Mutating a helical minibinder against a Paenibacillus spore coat protein

Our starting design is a 64-residue minibinder with two helices, and it lays the second along a spore coat protein from Paenibacillus. Every structure and binding effect here is computed, not measured.

The target: MSICHLSGLVGKLVRVNRGGPESSEGLVLVAKGDYIVVYVKHEGVVYYNLEHIKSITLLKKPFKHLNKHGHHREILWKHNKPHSFLEALRSKKNRLIKINRGGPDSITGVLTSVHRDHIKLIDKEEPVIIFTHHIKSFTPSLRLVNQLRTVQKAEKNDKK

The starting binder, our first reference: SVKERIKKVEKLEKYLKEKLKEKAPKFSPKMVKVVEGVINDIIEQLYFAVLMLEEEEEEEEEKQ

In silico complex, binder last:
């Protein structure tokens, strides 16, 4: 499915899929060639591979603040947005990420390499190879502790 | 207001990036880049959380 028709979703509340672990509701932040980014309340920012989305439902009216205030446009452009899902993964190299959102397909680990056909994670000191055509979504973690363990001892004191 | 809450997020961003610069000599350049990426993601999520809260507060007031 071409996503150039999906750029109109930016700024709208949607439901992704209609059940299952990849199902979510949230605000579409980005729509690119082969992925969208959805802010899911209480969960964070989910990068969805459009190849694996079954449906998108438009919920309620668009966010008024996203359309009324020029500052929200600056927020959307503030961090360079990759042109593809694979490049979005590459932008999170060395970060703790969750691949897929739940159930037996979900794997959380530190992303160490990204190739066209597979990625590599470290999950509890075990290397994991995940083939990219099986990746439905990913969610970068805001936690620093696991990343710090790969370099030095973790320090967990000053969180704000 | 939305603008006041956004200014608080901007002040937090400045604070966190100044603290990262202060502590950077303790980390490798690779780790500094990772931490900066996490800070940027935190700030981005806070901006959208503020926008969602303001929208929810306005909808609740309109229903009353």
């Amino acid at each position: 499915m071409s996503i150039c028709h999906l750029s109109g979703l930016v700024g709208k509340l949607v439901r992704v899929n209609r059940g299952g672990p990849e199902s979510s509701e949230g605000l579409v932040l980005v729509a690119k060639g082969d992925y969208i980014v959805v802010y899911v309340k209480h969960e964070g920012v989910v990068y969805y591979n459009l190849e694996h989305i079954k449906s998108i439902t438009l919920l309620k009216k668009p966010f008024k603040h996203l359309n009324k205030h020029g500052h929200h446009r600056e927020i959307l452009w503030k961090h360079n947005k990759p042109h593809s899902f694979l490049e979005a993964l590459r932008s999170k190299k060395n970060r703790l990420i969750k691949i897929n959102r739940g159930g037996p397909d979900s794997i959380t680990g530190v992303l160490t390499s990204v190739h066209r056909d597979h990625i590599k994670l470290i999950d509890k000191e075990e290397p994991v190879i995940i083939f990219t055509h099986h990746i439905k979504s990913f969610t970068p973690s805001l936690r620093l502790v696991n990343q710090l363990r790969t370099v030095q001892k973790a320090e967990k004191n000053d969180k704000k | 207001s939305v603008k006041e809450r956004i200014k608080k997020v901007e002040k937090l961003e400045k604070y966190l990036k100044e603290k990262l610069k202060e502590k950077a000599p303790k980390f490798s350049p690779k780790m500094v880049k990772v931490v900066e990426g996490v800070i940027n993601d935190i700030i981005e999520q806070l901006y959208f959380a503020v926008l969602m809260l303001e929208e929810e507060e306005e909808e609740e007031e309109e229903k009353q």

Is D41F/S28D/E58K a stronger binder than the reference? Binder Asp41 forms salt bridges with target Lys92 and Arg95, Glu58 hydrogen-bonds to target His65, and Ser28 has no lasting partner. No, it is predicted to be far weaker, with no reliable placement on the target. Removing an acid from two positive partners is the likeliest cause.

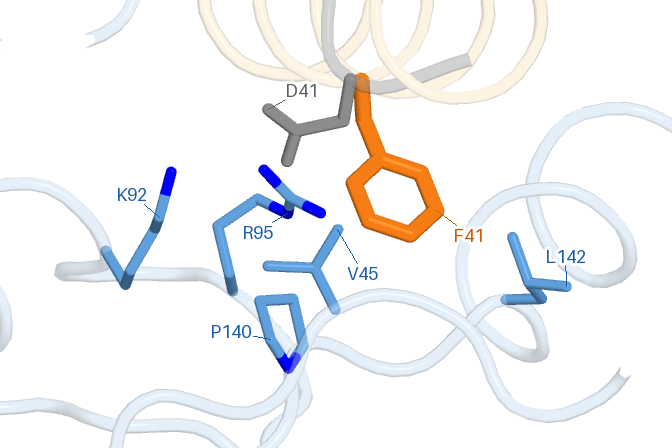
D41F, old side chain gray and new orange, with target residues including Lys92 and Arg95 in blue. Here and below, any dashes link polar atoms that lie close in one sampled model; only those that persist from model to model count as bonds in the text.

Would Y15H/E55R/E56Y/E58D be a gain or a loss? Binder Tyr15 has no partner, while Glu55, Glu56 and Glu58 bond respectively to the target's Lys64 backbone, Lys41 and His65. A large predicted loss. Of the new residues only Arg55 holds a contact, with target Phe63, so the broken polar links probably matter collectively.

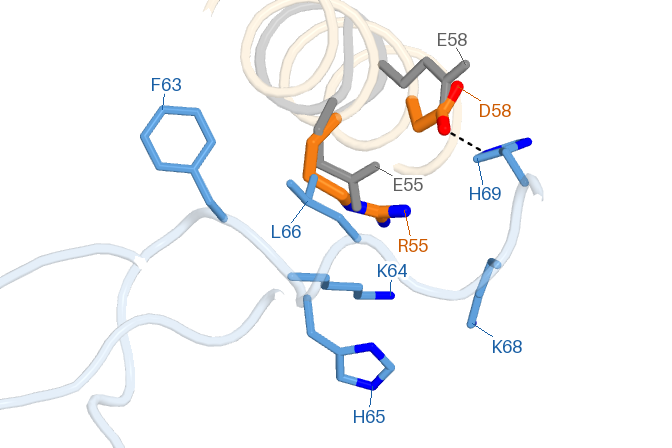
E55R/E58D near target Phe63, Lys64 and His65, with the old binder overlaid on the new pose.

Is F27L/D41E/Y47D likely to make the binder stickier? Its Asp41 holds those salt bridges, Tyr47 rests on target Ile75, and Phe27 lacks a partner. No, likely far less sticky, and no convincing pose emerges. Glu41 may be too long, or charged Asp47 may suit the nonpolar isoleucine poorly.

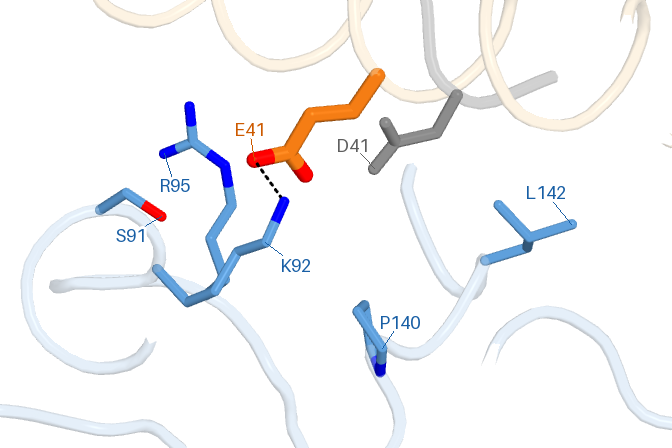
D41E beside target Lys92 and Arg95.

Should K30R/M31L/V38Q/E56W be avoided? In order, the old residues meet target Asn94; Leu148 and Val151; Arg95, Leu142 and Leu144; and Lys41. Yes, predicted binding drops sharply, leaving the pose uncertain. A long polar glutamine may fit badly against the leucines, and tryptophan cannot keep the salt bridge to target Lys41.

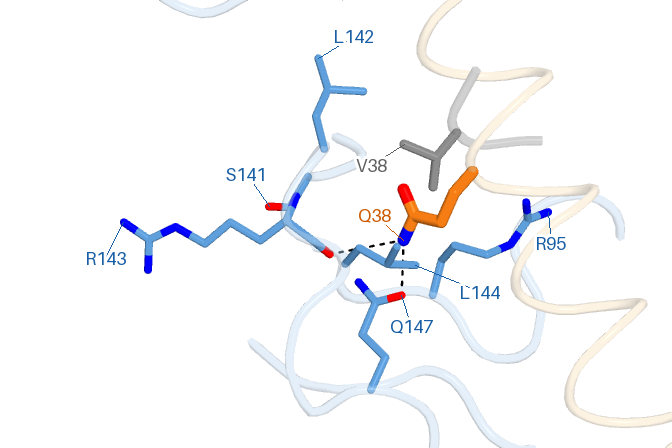
V38Q among target Arg95, Leu142 and Leu144.

Would the design bind better or worse after A49L/E54D/E58R? Binder Ala49 grazes target Tyr39, and both glutamates lie against target His65. Worse, by prediction. Leu49 finds no partner, Asp54 and Arg58 merely brush target His69, and binder Glu62 loses its salt bridge to target Lys64. This end of the helix seems to loosen.

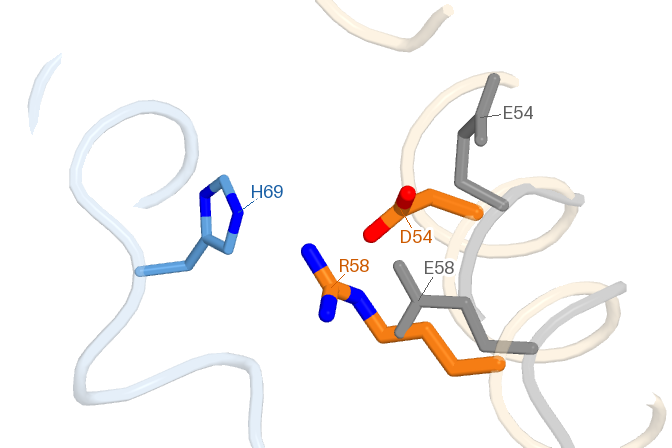
E54D/E58R near target His69, with the old binder overlaid on the new pose.

Is I42M/Y47Q/F48W stronger than the reference? Binder Ile42 touches target Leu142, Tyr47 touches target Ile75, and Phe48 sits among target Leu27, Leu29, Tyr39 and Leu76. Yes, it is predicted to be stronger, and it becomes the reference. Met42 and Gln47 keep those partners, and Gln47 adds a hydrogen bond to target His79. Trp48 spans target Leu29, His72, Ile75 and Leu76. Its larger ring plausibly fills this mostly nonpolar patch better, though we cannot divide the credit.

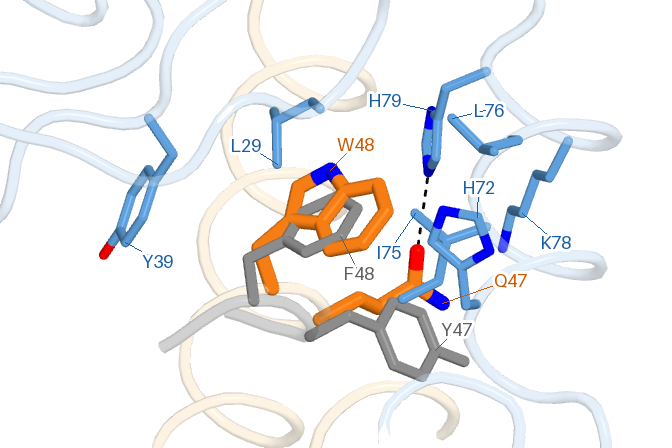
F48W/Y47Q with target Leu29, His72, Ile75, Leu76 and His79.

Would V34S/V38T/M52Y be a gain or a loss? Binder Val34 meets target Asn94 and Gln147, Val38 meets target Arg95, Leu142 and Leu144, and Met52 meets target Tyr39 and Phe63. A predicted gain, so we carry all three forward. Ser34 hydrogen-bonds to the target's Asn94 backbone and Gln147, while Thr38 bonds to target Arg95 and Gln147 and keeps both leucines. Tyr52 adds target Leu13, Leu27 and Lys41. Small hydroxyl side chains appear to satisfy polar groups that valine could only cover.

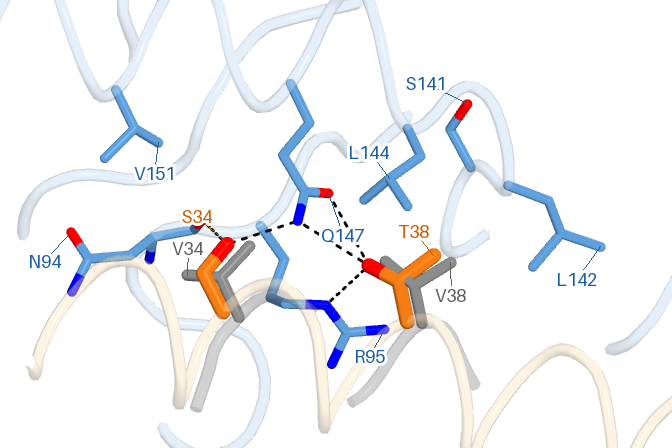
V38T/V34S with target Asn94, Arg95 and Gln147.

Is E13I/V35T/E55S likely to make the binder stickier? Its Glu13 pairs with target Lys78, Val35 touches target Leu144 and Leu148, and Glu55 bonds to the backbone of target Lys64 and His65. No, likely much less sticky. The salt bridge goes, Thr35 keeps only Leu144, and Ser55 only target Phe63. Losses at separate sites probably add up.

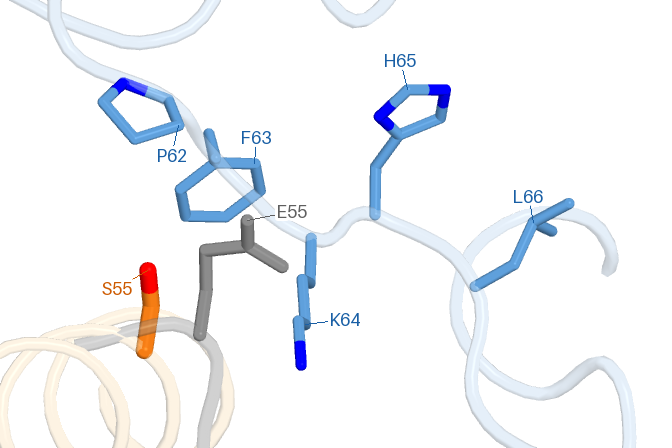
E55S near target Phe63, Lys64 and His65.

Should K3E/I6L/E55M/E58Q be avoided? Binder Lys3 and Ile6 have no lasting partners, Glu55 holds that same backbone, and Glu58 bonds to target His65. No, it boosts predicted binding and becomes the reference. Glu3 hydrogen-bonds to target His71 and Leu6 leans on the same ring. Met55 and Gln58 touch target Phe63 and His65 respectively, without the old hydrogen bonds. Those bonds are thus dispensable here, perhaps because the first helix compensates.

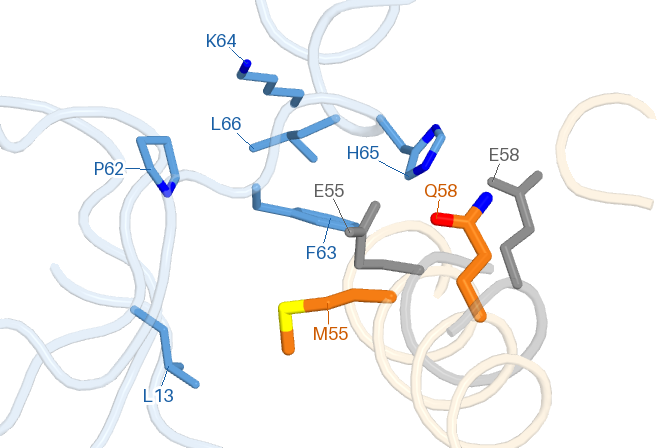
E55M/E58Q beside target Phe63 and His65.

Would binding be better or worse after E3R/G37L/L51E? Binder Glu3 holds target His71, Gly37's backbone bonds to target Arg95, and Leu51 nestles among target Leu66, His71 and Ile75. Far worse, the prediction says, with no trustworthy pose. Burying a charge at 51 or adding bulk at 37 could each be responsible.

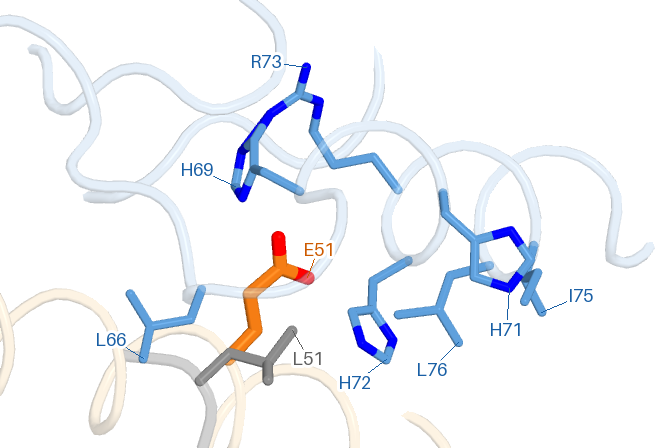
L51E among target Leu66, His71 and Ile75.

Is M31Q/A49K/L51I stronger than the reference? Binder Met31 covers target Leu148, Val151 and Gln152, Ala49 touches target Tyr39, and Leu51 fills the site just described. No, it is predicted to be equivalent, and the reference stays. Gln31 hydrogen-bonds to the backbone of target Leu148, Lys49 only skims the tyrosine, and Ile51 keeps just target Ile75. The new bond may offset the thinner packing.

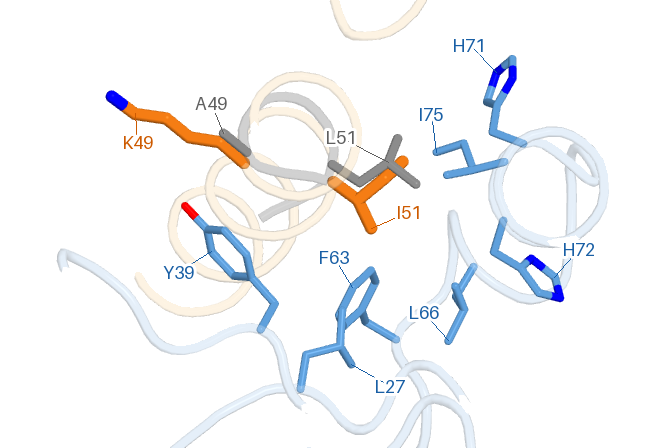
L51I/A49K with target Tyr39, Leu66 and Ile75.

Would K30Y/D41T/I43F/Y52E be a gain or a loss? Binder Lys30 touches target Asn94 and Glu155, Asp41 holds its salt bridges, Ile43 grazes target Lys78 and His79, and Tyr52 covers target Leu13, Leu27, Tyr39 and Lys41. A heavy predicted loss, without a dependable pose. Likely culprits are the missing charge at 41 and the new charge beside leucines at 52.

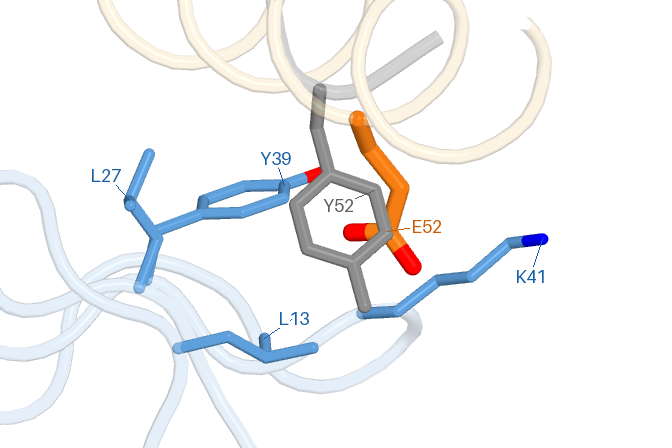
Y52E overlaid on the earlier pose, near target Leu13, Leu27, Tyr39 and Lys41.

Is V35T/N40K/L51W likely to be stickier? Binder Val35 touches target Leu144 and Leu148, Asn40 brushes target His79, and Leu51 meets target Leu66, His71 and Ile75. No, likely less sticky. Thr35 loses Leu148, Lys40 has no partner, and Trp51 shifts to target His69. Binder Glu3 and Leu6 both release target His71, suggesting that tryptophan is too bulky here.

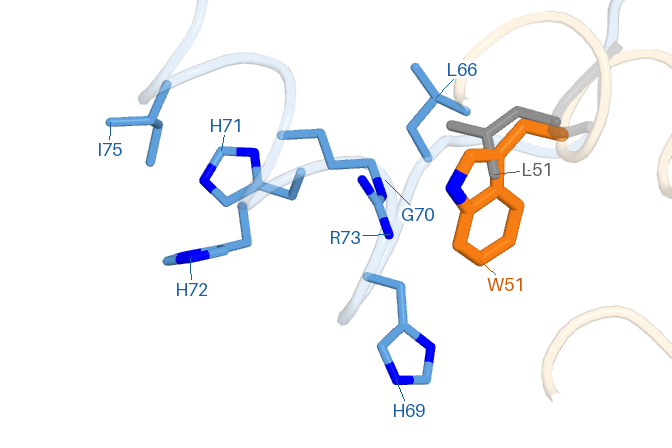
L51W near target His69, His71 and Ile75.

Should A49G/L51Q/Y52Q/E56D be avoided? Binder Ala49 touches target Tyr39, Leu51 and Tyr52 occupy their largely nonpolar sites, and Glu56 pairs with target Lys41. Yes, computed binding falls steeply. Asp56 keeps the salt bridge, but Gln51 loses target His71 and Ile75, and Gln52 loses target Leu13 and Leu27. Poorer hydrophobic packing is a reasonable explanation, and glycine may also destabilize the helix.

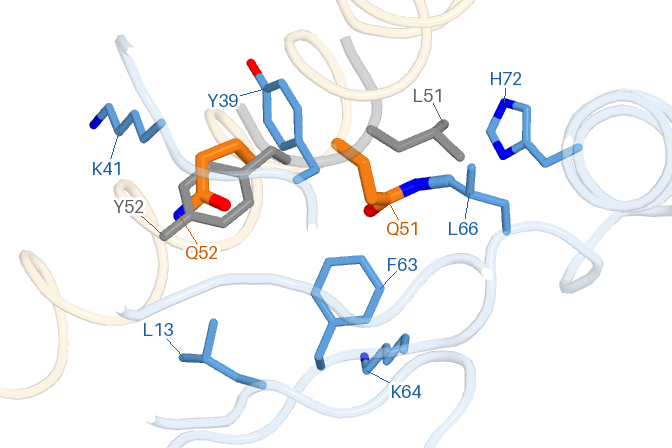
L51Q/Y52Q with target Leu13, Tyr39, Phe63 and Leu66.

Would the design bind better or worse after E3Q/I43L/E56F? Binder Glu3 bonds to target His71, Ile43 skims target Lys78 and His79, and Glu56 pairs with target Lys41. Much worse, as modelled. Leu43 picks up target Trp77, but Gln3 lets go and Phe56 hardly reaches its lysine. Losing both acids' contacts, along with binder Glu13's salt bridge, probably outweighs the new packing.

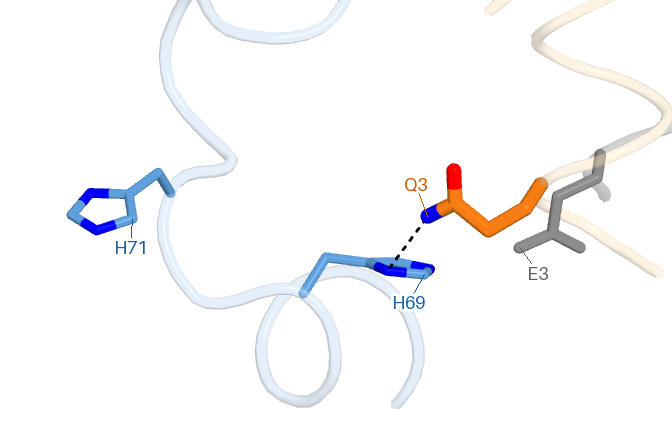
E3Q near target His69 and His71.

Is K30E/S34I/E44D stronger than the reference? Binder Lys30 touches target Asn94 and Glu155, Ser34 bonds to target Asn94 and Gln147, and Glu44 pairs with target Lys81. No, it is predicted to be far weaker. Ile34 touches target Asn94 and Val151 without hydrogen bonds, and the shorter Asp44 trades the salt bridge for a bond to target His79. Those losses probably hurt, and Glu30 may repel target Glu155.

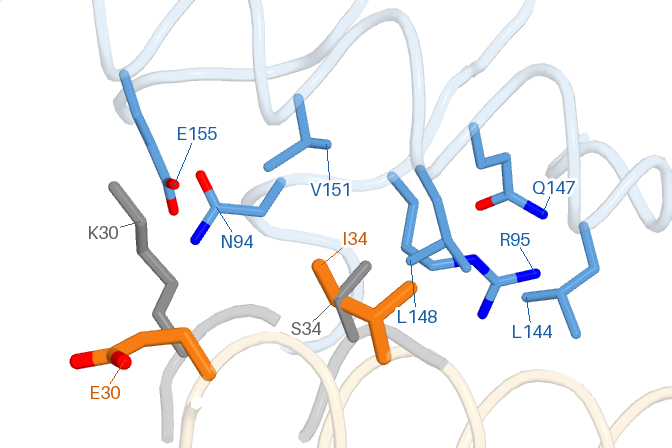
S34I/K30E with target Asn94, Gln147 and Glu155.

Would M31Q/M42I/W48Y be a gain or a loss? Binder Met31 covers target Leu148, Val151 and Gln152, Met42 touches target Leu142, and Trp48 spans target Leu29, Tyr39, His72, Ile75 and Leu76. A large predicted loss. Ile42 keeps its partner, Gln31 disengages, and Tyr48 gains target Val45 but loses His72 and Leu76. Since M31Q appeared in a neutral mutant, suspicion falls on the smaller ring, though nothing isolates it.

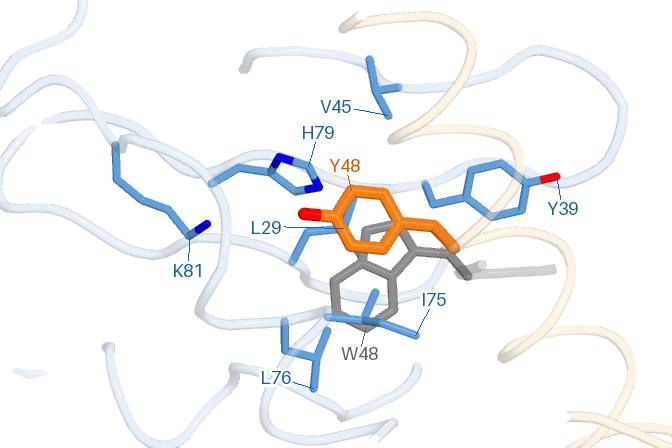
W48Y among target Leu29, Tyr39, Val45 and Ile75.

The best design carries I42M/Y47Q/F48W, V34S/V38T/M52Y and K3E/I6L/E55M/E58Q, and is predicted to bind far better than the start, with a confidently modelled interface.

Its sequence: SVEERLKKVEKLEKYLKEKLKEKAPKFSPKMVKSVEGTINDMIEQLQWAVLYLEMEEQEEEEKQ

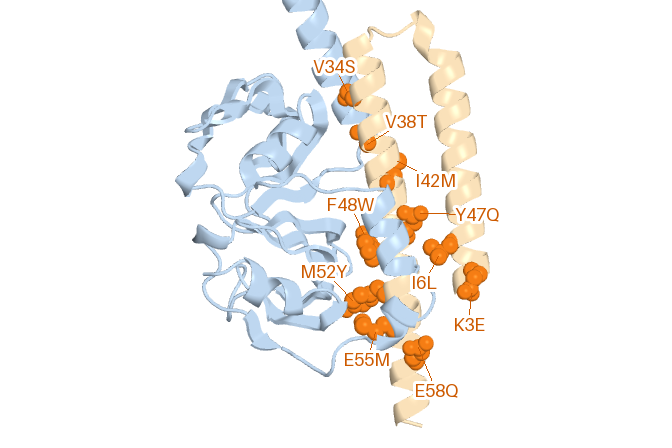
The final complex, target pale blue and binder pale orange, with mutated side chains as orange spheres.

So what does this target want? The predictions favor a hydrophobic center on the binder's second helix: tryptophan at 48 and tyrosine at 52 over the target's leucines and Tyr39, with a medium aliphatic residue at 51. Binder Met31, Val35 and Met42 cover a second nonpolar strip. Small hydroxyl residues at 34 and 38 suit target Gln147, and glutamine at 47 suits target His79.

Around these, the predictions favor acids at binder positions 13, 41, 44 and 56, facing the target's positive side chains, plus Glu3 and Leu6 against target His71. They argue against removing those acids, putting polar or very bulky residues at 51, shrinking the aromatics, or enlarging 34 and 38. Because every mutant combines several mutations, each single-position preference remains an inference.